A lone tyrosine sat on a β-strand of the site, in a surface otherwise rich in leucine, valine and threonine. The target was a nucleotide-binding universal stress protein of the UspA family from Halobacteria, and its partner was an 89-residue minibinder. Every structure and binding effect described here was computed, not measured.

Target sequence: MVIVAAVDDTTDVDSVSEGRTLAGAFNEELHVVHVRDREEVEAASGGTETVLEGAESDAADIASEVTDDFVPVGRIGDPAQELVSYTNSIDARYLVVGGRKQTPIGKALFGSVTQSVLLSTEIPVVTVPAE

Starting binder: QNSSKSGPLYVNLIIDKKRKKLRIQVVRAVTRSSATAWIDLDDDAPEKIEVELDGEKLTVEFLDPGIPDPNAKNKLTREELRKLLEAYR

The predicted pose of the binder on its target:
Amino acid sequence: MVIVAAVDDTTDVDSVSEGRTLAGAFNEELHVVHVRDREEVEAASGGTETVLEGAESDAADIASEVTDDFVPVGRIGDPAQELVSYTNSIDARYLVVGGRKQTPIGKALFGSVTQSVLLSTEIPVVTVPAE
Amino acid sequence: QNSSKSGPLYVNLIIDKKRKKLRIQVVRAVTRSSATAWIDLDDDAPEKIEVELDGEKLTVEFLDPGIPDPNAKNKLTREELRKLLEAYR
Repeated sequence: MVIVAAVDDTTDVDSVSEGRTLAGAFNEELHVVHVRDREEVEAASGGTETVLEGAESDAADIASEVTDDFVPVGRIGDPAQELVSYTNSIDARYLVVGGRKQTPIGKALFGSVTQSVLLSTEIPVVTVPAE
Repeated sequence: QNSSKSGPLYVNLIIDKKRKKLRIQVVRAVTRSSATAWIDLDDDAPEKIEVELDGEKLTVEFLDPGIPDPNAKNKLTREELRKLLEAYR
């Protein structure tokens, strides 16, 4: 099984850090997933492959702030749907998601991806709140 | 208010390192409601927790592999819970 950590931007290093801790505890791989919006494909001159490579690179950039022991994964689509789809496809043990946004106002009100994931997945979701 | 008790229950795990506690949040998607049980990171993993959700007392059992309740919505086993607690002690 695999531990999956979801990231959106550089503020999500906490989900990577907790994902690495869980992966160590269960002696499993850590996969770090970033999902780019489908509309980015239309804006990108290189098309789908360029956007996928960018998403994978974003995941790697964020995760490398914490650890060098991970598998970066890029996806395109709706973040909640793609996270649930990926965690099912890889037989994930846990999905780790961030518990806050960068802005103070956004923490509780803009956890929409986290809430959508909680309502859509059968595996445990780990949420790590910032203090 | 007369929220339905039916529908899947989901589990959210929140690790509070400062207080050395694990929060187990049980979520009912249909009503968008939740209930919480607290476990000390230093305690042994419980076999079950009790919470109150939508006016109903619920028992959430942490099943070991091979438990015969195929309708259980909580996939978190007691062994997994123990490992999770140990990781954060």

Each round applied mutations to the binder that was the running best at the time.

## Round 1: Ile14→Gln and Ala29→Met

Consider Ile14→Gln, in the binder's first strand, with Ala29→Met, in a loop. The starting design had no reliable placement on the target, so neither residue had contacts to describe. Predicted affinity was lowered, and the start remained the running best. The variant could not be placed either, leaving the cause unclear.

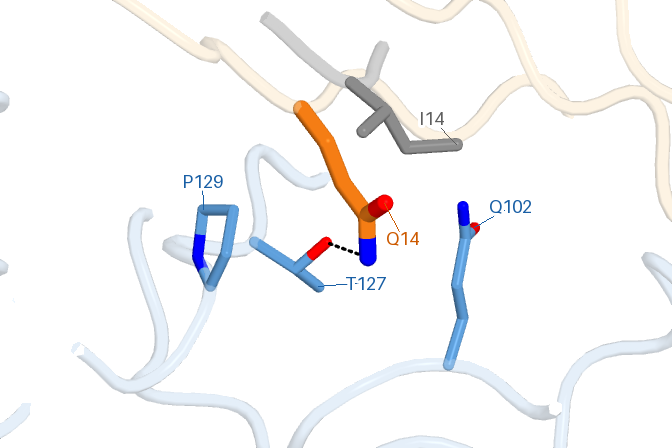
Ile14→Gln near target Gln102, Thr127 and Pro129, with the old side chain gray, the new one orange and target residues blue. Each close-up shows one of several predicted models, with close polar atoms joined by dashes; some don't hold up in repeat predictions, and the text doesn't count them.

## Round 2: Tyr10→Arg and Leu13→Ile

For Tyr10→Arg and Leu13→Ile, both in the first strand of the still unplaced binder, the model expected binding to rise. Both were carried forward.

Arg10 lay against target Thr121 and hydrogen-bonded to its backbone. Ile13 rested on target Val126 and made backbone hydrogen bonds with Val125 and Thr127, pairing strand with strand. Isoleucine's β-branched side chain favors an extended backbone, which may have helped, though the credit could not be divided between the mutations.

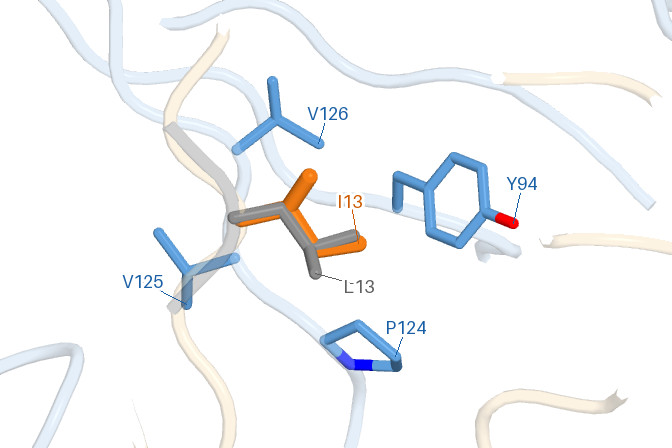
Leu13→Ile with target Tyr94, Pro124, Val125 and Val126.

## Round 3: Arg32→Phe and Leu76→Arg

Binder Arg32, in the third strand, leaned on target Leu119, while Leu76, in a loop, met target Tyr94. Per the model, binding after Arg32→Phe and Leu76→Arg moved downward from the running best.

Phe32 spread across target Gln115, Leu118 and Leu119. Arg76 contacted target Pro124 and hydrogen-bonded to the backbone of Arg93, but brought its positive charge close to that arginine's. Repulsion was a plausible cost, although Phe32 could also have contributed.

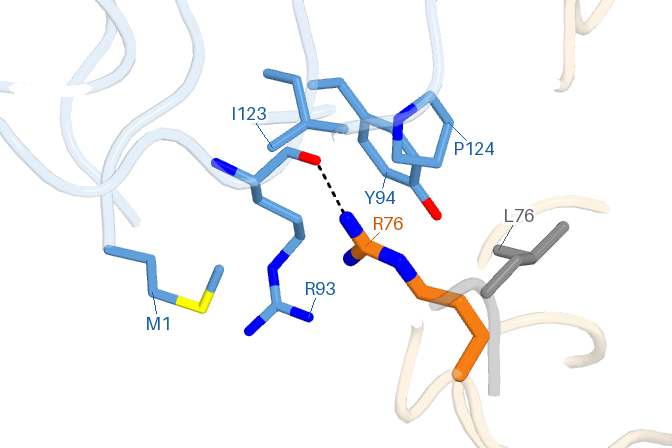
Leu76→Arg with target Arg93, Tyr94, Ile123 and Pro124.

## Round 4: Leu76→Ile

Here Leu76→Ile, reshaping the side chain on target Tyr94, kept predicted binding about steady and was not adopted.

Ile76 only grazed target Tyr94 and Pro124, while binder Lys73 gained a salt bridge to target Asp91 and contact with Ile123. These changes may have offset each other.

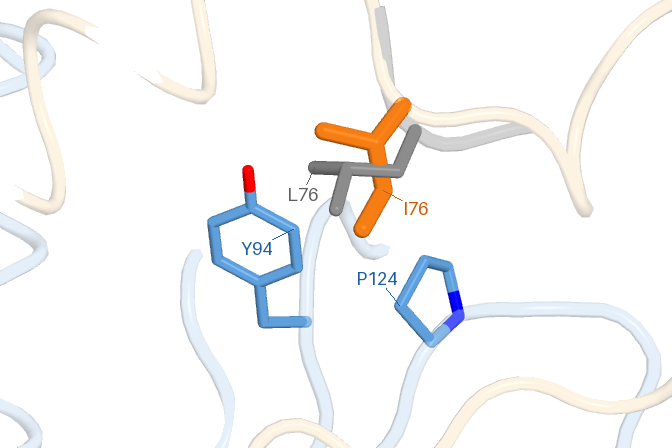
Leu76→Ile beside target Tyr94 and Pro124.

## Round 5: Arg32→Gln

Next came Arg32→Gln, which removed a charge from the residue lying on target Leu119. The computed verdict was neutral, and arginine stayed.

Gln32 kept the same contact, suggesting that this leucine needed only some side-chain carbon against it, with or without a charge at the tip.

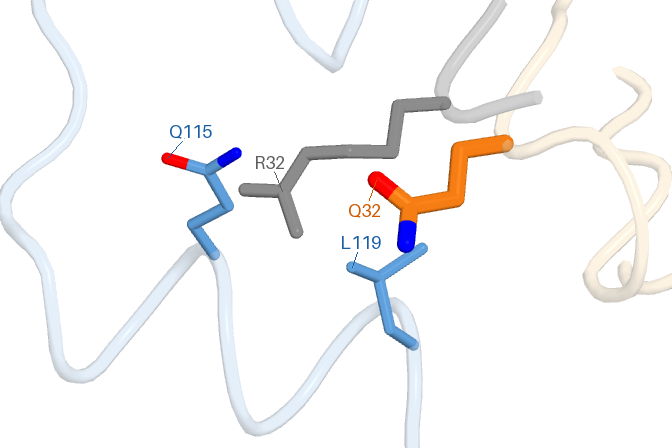
Arg32→Gln with target Gln115 and Leu119.

## Round 6: Ile15→Trp

Binder Ile15, in the first strand, sat against target Val126. The computation for Ile15→Trp gave far weaker binding.

The variant had no dependable binding arrangement. Tryptophan's large ring system was probably too bulky for the space beside the paired strands.

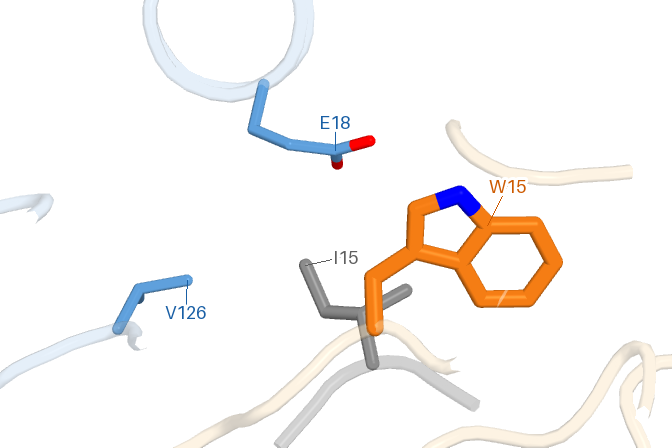
Ile15→Trp near target Glu18 and Val126.

## Round 7: Ile15→Pro

Consider Ile15→Pro, at the same contact with target Val126. Relative to the running best, predicted affinity was raised greatly, and proline was kept.

Pro15 merely brushed target Glu18, Val126, Thr127 and Pro129. Binder Lys17 lost its salt bridge to target Glu18, and binder Tyr88 lost contact with target Thr21. The contacts did not explain the gain; perhaps proline's compact ring held the backbone in a suitable shape.

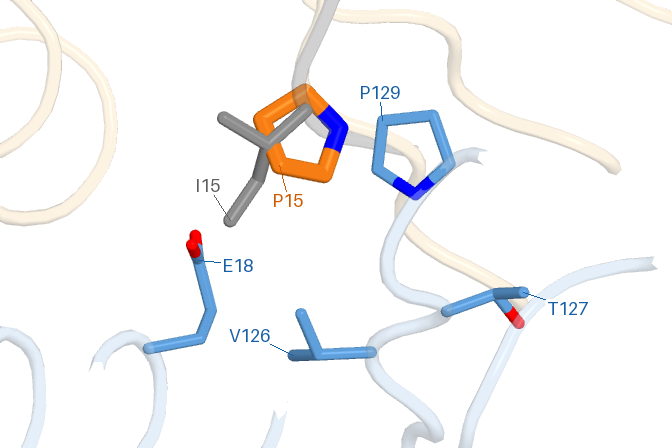
Ile15→Pro with target Glu18, Val126, Thr127 and Pro129.

## Round 8: Arg10→Ser and Asn12→Phe

Binder Arg10 engaged target Thr121, while Asn12, on the same strand, touched target Leu118 and hydrogen-bonded to Thr127. For Arg10→Ser with Asn12→Phe, the model expected binding to fall.

Ser10 shifted to target Leu119, bonding to its backbone, and Phe12 covered target Leu119, Val125 and Thr127. Binder Val27 took over from Arg32 against that leucine, and binder Ile13 reached target Pro124. The new packing apparently did not repay the hydrogen bonds lost at target Thr121 and Thr127.

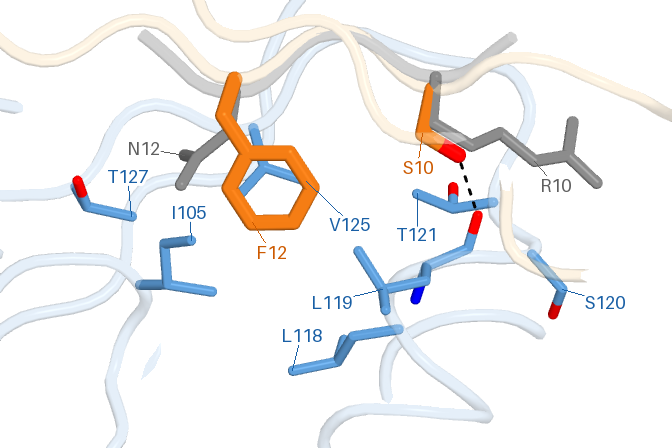
Asn12→Phe and Arg10→Ser with target Leu118, Leu119, Thr121, Val125 and Thr127.

## Round 9: Lys73→Ala

Binder Lys73, in a loop, had no consistent target contact in the running best. Per the model, binding after Lys73→Ala moved neither up nor down to any real degree, and lysine stayed.

Alanine found no lasting partner either, so the side chain probably contributed little.

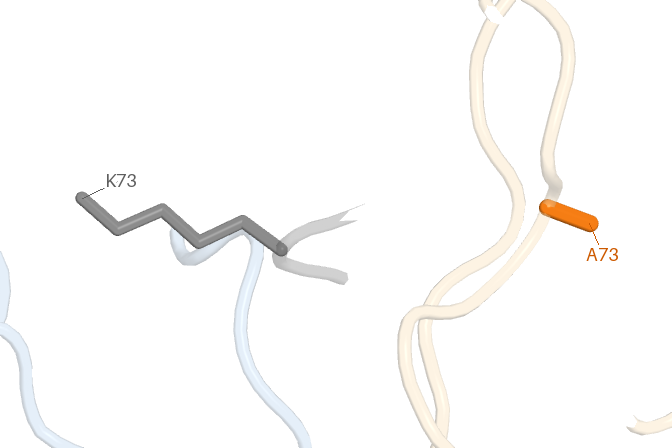
Lys73→Ala, with the old binder overlaid on the new pose and no target residue near enough to draw.

## Round 10: Val11→Ile and Val27→Ile

Binder Val11 paired its backbone with target Val125, and Val27, in the second strand, skimmed target Leu119. Here Val11→Ile and Val27→Ile together raised predicted binding, and both joined the running best.

Ile11 preserved the pairing and added contact with target Pro124, while Ile27 settled against target Leu118. An extra carbon apiece likely improved the hydrophobic fit without sacrificing β-branching, though neither was tested alone.

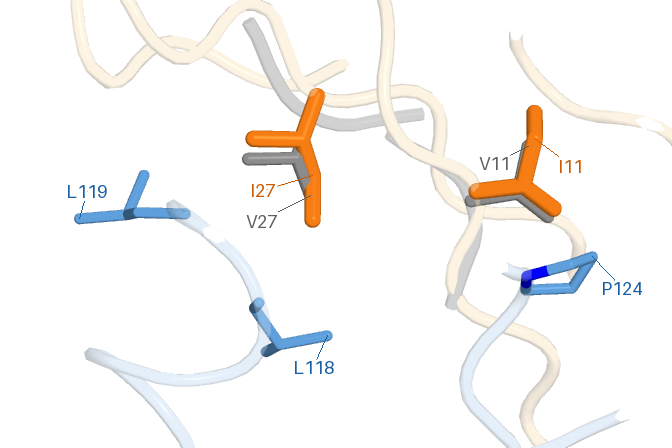
Val11→Ile and Val27→Ile with target Leu118, Leu119 and Pro124.

## Round 11: Arg32→Leu and Glu80→Trp

Arg32→Leu, at the contact with target Leu119, was paired with Glu80→Trp in the binder's first helix. Glu80 had lain against target Phe26, with a salt bridge to Arg93 and a hydrogen bond to Tyr94. The computed verdict was a large loss.

The binder could no longer be placed with confidence. Trading glutamate's polar interactions for a bulky, neutral ring seemed the likelier cause, but Leu32 could not be cleared.

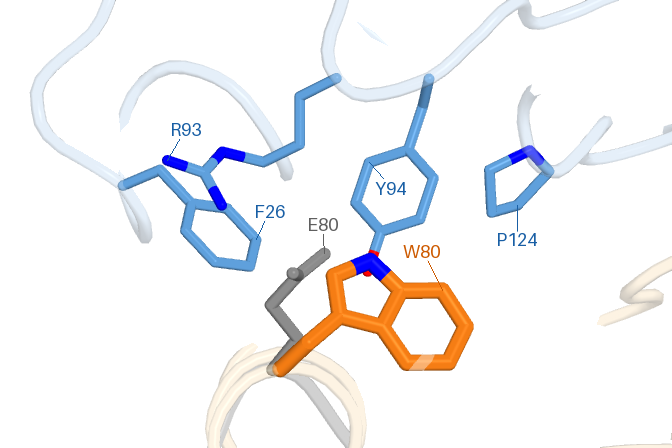
Glu80→Trp with target Phe26, Arg93, Tyr94 and Pro124.

## Round 12: Ile13→Asp and Tyr88→Ala

Binder Ile13 paired with the target strand around Val126. Tyr88, in the binder's first helix, hydrogen-bonded to target Glu18 and lay across it and Leu22. The computation for Ile13→Asp with Tyr88→Ala gave far weaker binding.

No trustworthy complex emerged. Aspartate forms strands poorly and would have put a charge against valine, while alanine lacked tyrosine's ring and hydroxyl. Either could have done the damage.

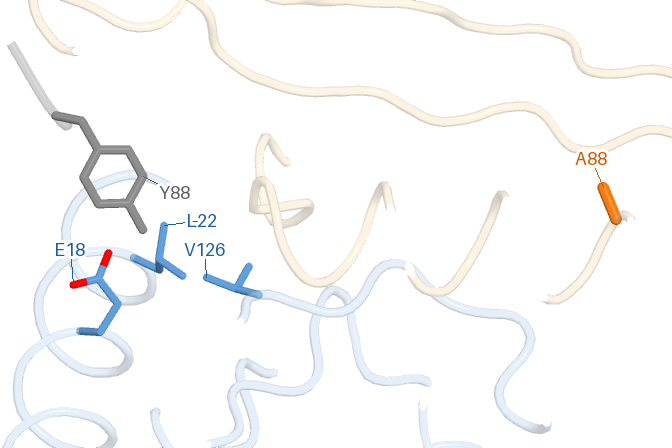
Tyr88→Ala, overlaid on the earlier design's pose, with target Glu18, Leu22 and Val126.

## Round 13: Ile14→Phe and Gln25→Ser

Consider Ile14→Phe with Gln25→Ser. Ile14 only lightly touched target Thr127, and Gln25, in the second strand, had no regular target partner. Predicted affinity was lowered.

Phe14 pressed against target Phe110 and Thr127, while Ser25 remained unengaged. The contacts offered no clear reason for the decline.

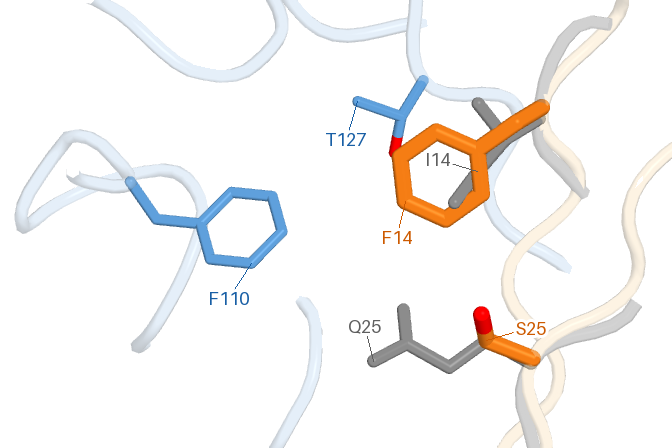
Ile14→Phe and Gln25→Ser with target Phe110 and Thr127.

## Round 14: Arg10→Tyr and Ile11→Leu

Binder Arg10 held target Thr121, and Ile11 met target Pro124 and Val125. For Arg10→Tyr with Ile11→Leu, the model expected binding to fall steeply.

Tyr10 lay on target Leu119, without the hydrogen bond to Thr121. Leu11 kept its backbone bond to target Val125 but lost Pro124. Together these changes probably loosened this end of the paired strand.

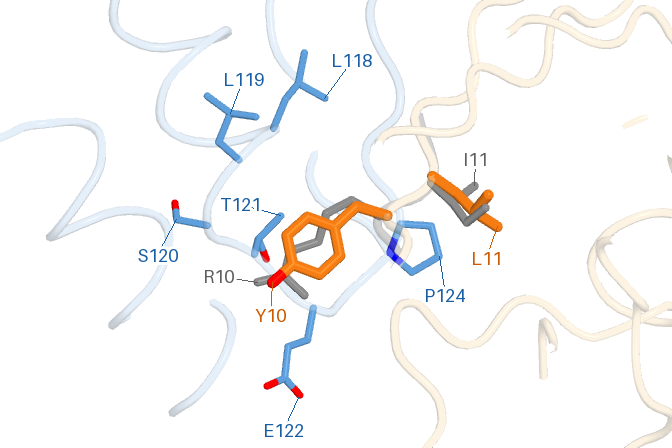
Arg10→Tyr and Ile11→Leu with target Leu119, Thr121 and Pro124 among their neighbors.

## Round 15: Ile13→Asn and Lys73→His

Binder Ile13 still covered target Val126 within the strand pairing, and Lys73 now just reached target Glu122. Per the model, binding after Ile13→Asn and Lys73→His moved sharply downward.

The variant's position on the target became uncertain. Since position 73 had tolerated alanine, suspicion fell mainly on asparagine, which is polar and, like aspartate, a poor strand former.

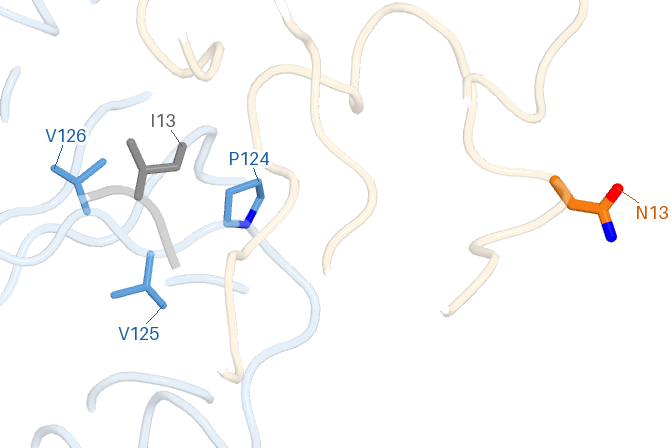
Ile13→Asn, overlaid on the earlier design's pose, with target Pro124, Val125 and Val126.

## Round 16: Ala29→Asp and Asn74→Tyr

In the binder's loops, Ala29 grazed target Leu119, and Asn74 grazed target Glu122 and Pro124. Here Ala29→Asp with Asn74→Tyr lowered predicted binding.

Asp29 stayed in faint contact with target Leu119, and Tyr74 brushed only target Glu122. Binder Arg10 shifted its packing from target Thr121 to Leu119 and Ser120. That shift, or a charge beside leucine, may have been the cost.

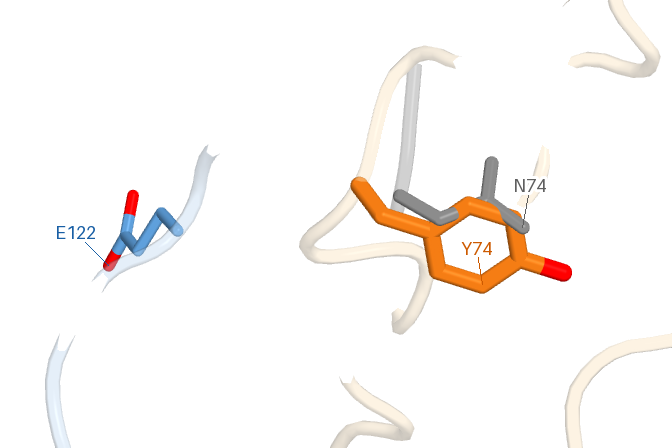
Asn74→Tyr beside target Glu122.

## What the predictions favored

The best design overall came from round 10. It carried Tyr10→Arg, Val11→Ile, Leu13→Ile, Ile15→Pro and Val27→Ile, and was predicted to bind far better than the start, with a confidently modelled interface.

Final binder: QNSSKSGPLRINIIPDKKRKKLRIQVIRAVTRSSATAWIDLDDDAPEKIEVELDGEKLTVEFLDPGIPDPNAKNKLTREELRKLLEAYR

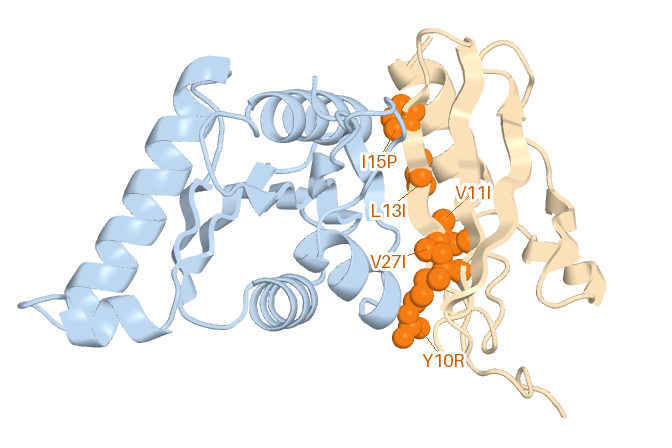
The final complex, with the target pale blue, the binder pale orange and side chains that differ from the start as orange spheres.

The predictions favored a binder strand paired with target Val125 and Thr127, with β-branched, hydrophobic Ile11 and Ile13 covering target Pro124 and Val126. Between and before them, polar Asn12 and Arg10 hydrogen-bonded to target Thr127 and Thr121, respectively. At binder position 15, proline ranked well above isoleucine, and tryptophan well below.

Target Leu118 was met by hydrophobic Ile27, and target Leu119 by binder position 32, where arginine and glutamine served about equally. Binder Leu76 and Leu84 covered target Tyr94, and binder Lys83 lay on target Phe26. The binder's helix also supplied acidic Glu80 for target Arg93 and Tyr94, and the ring and hydroxyl of Tyr88 for target Glu18 and Leu22.

Most of the warnings came from paired mutations, so individual blame remained uncertain. With that caveat, the predictions favored binders that avoided polar residues at 13, a positive charge at 76, bulky aromatics at 10, 12, 14 and 15, and the loss of Glu80 or Tyr88.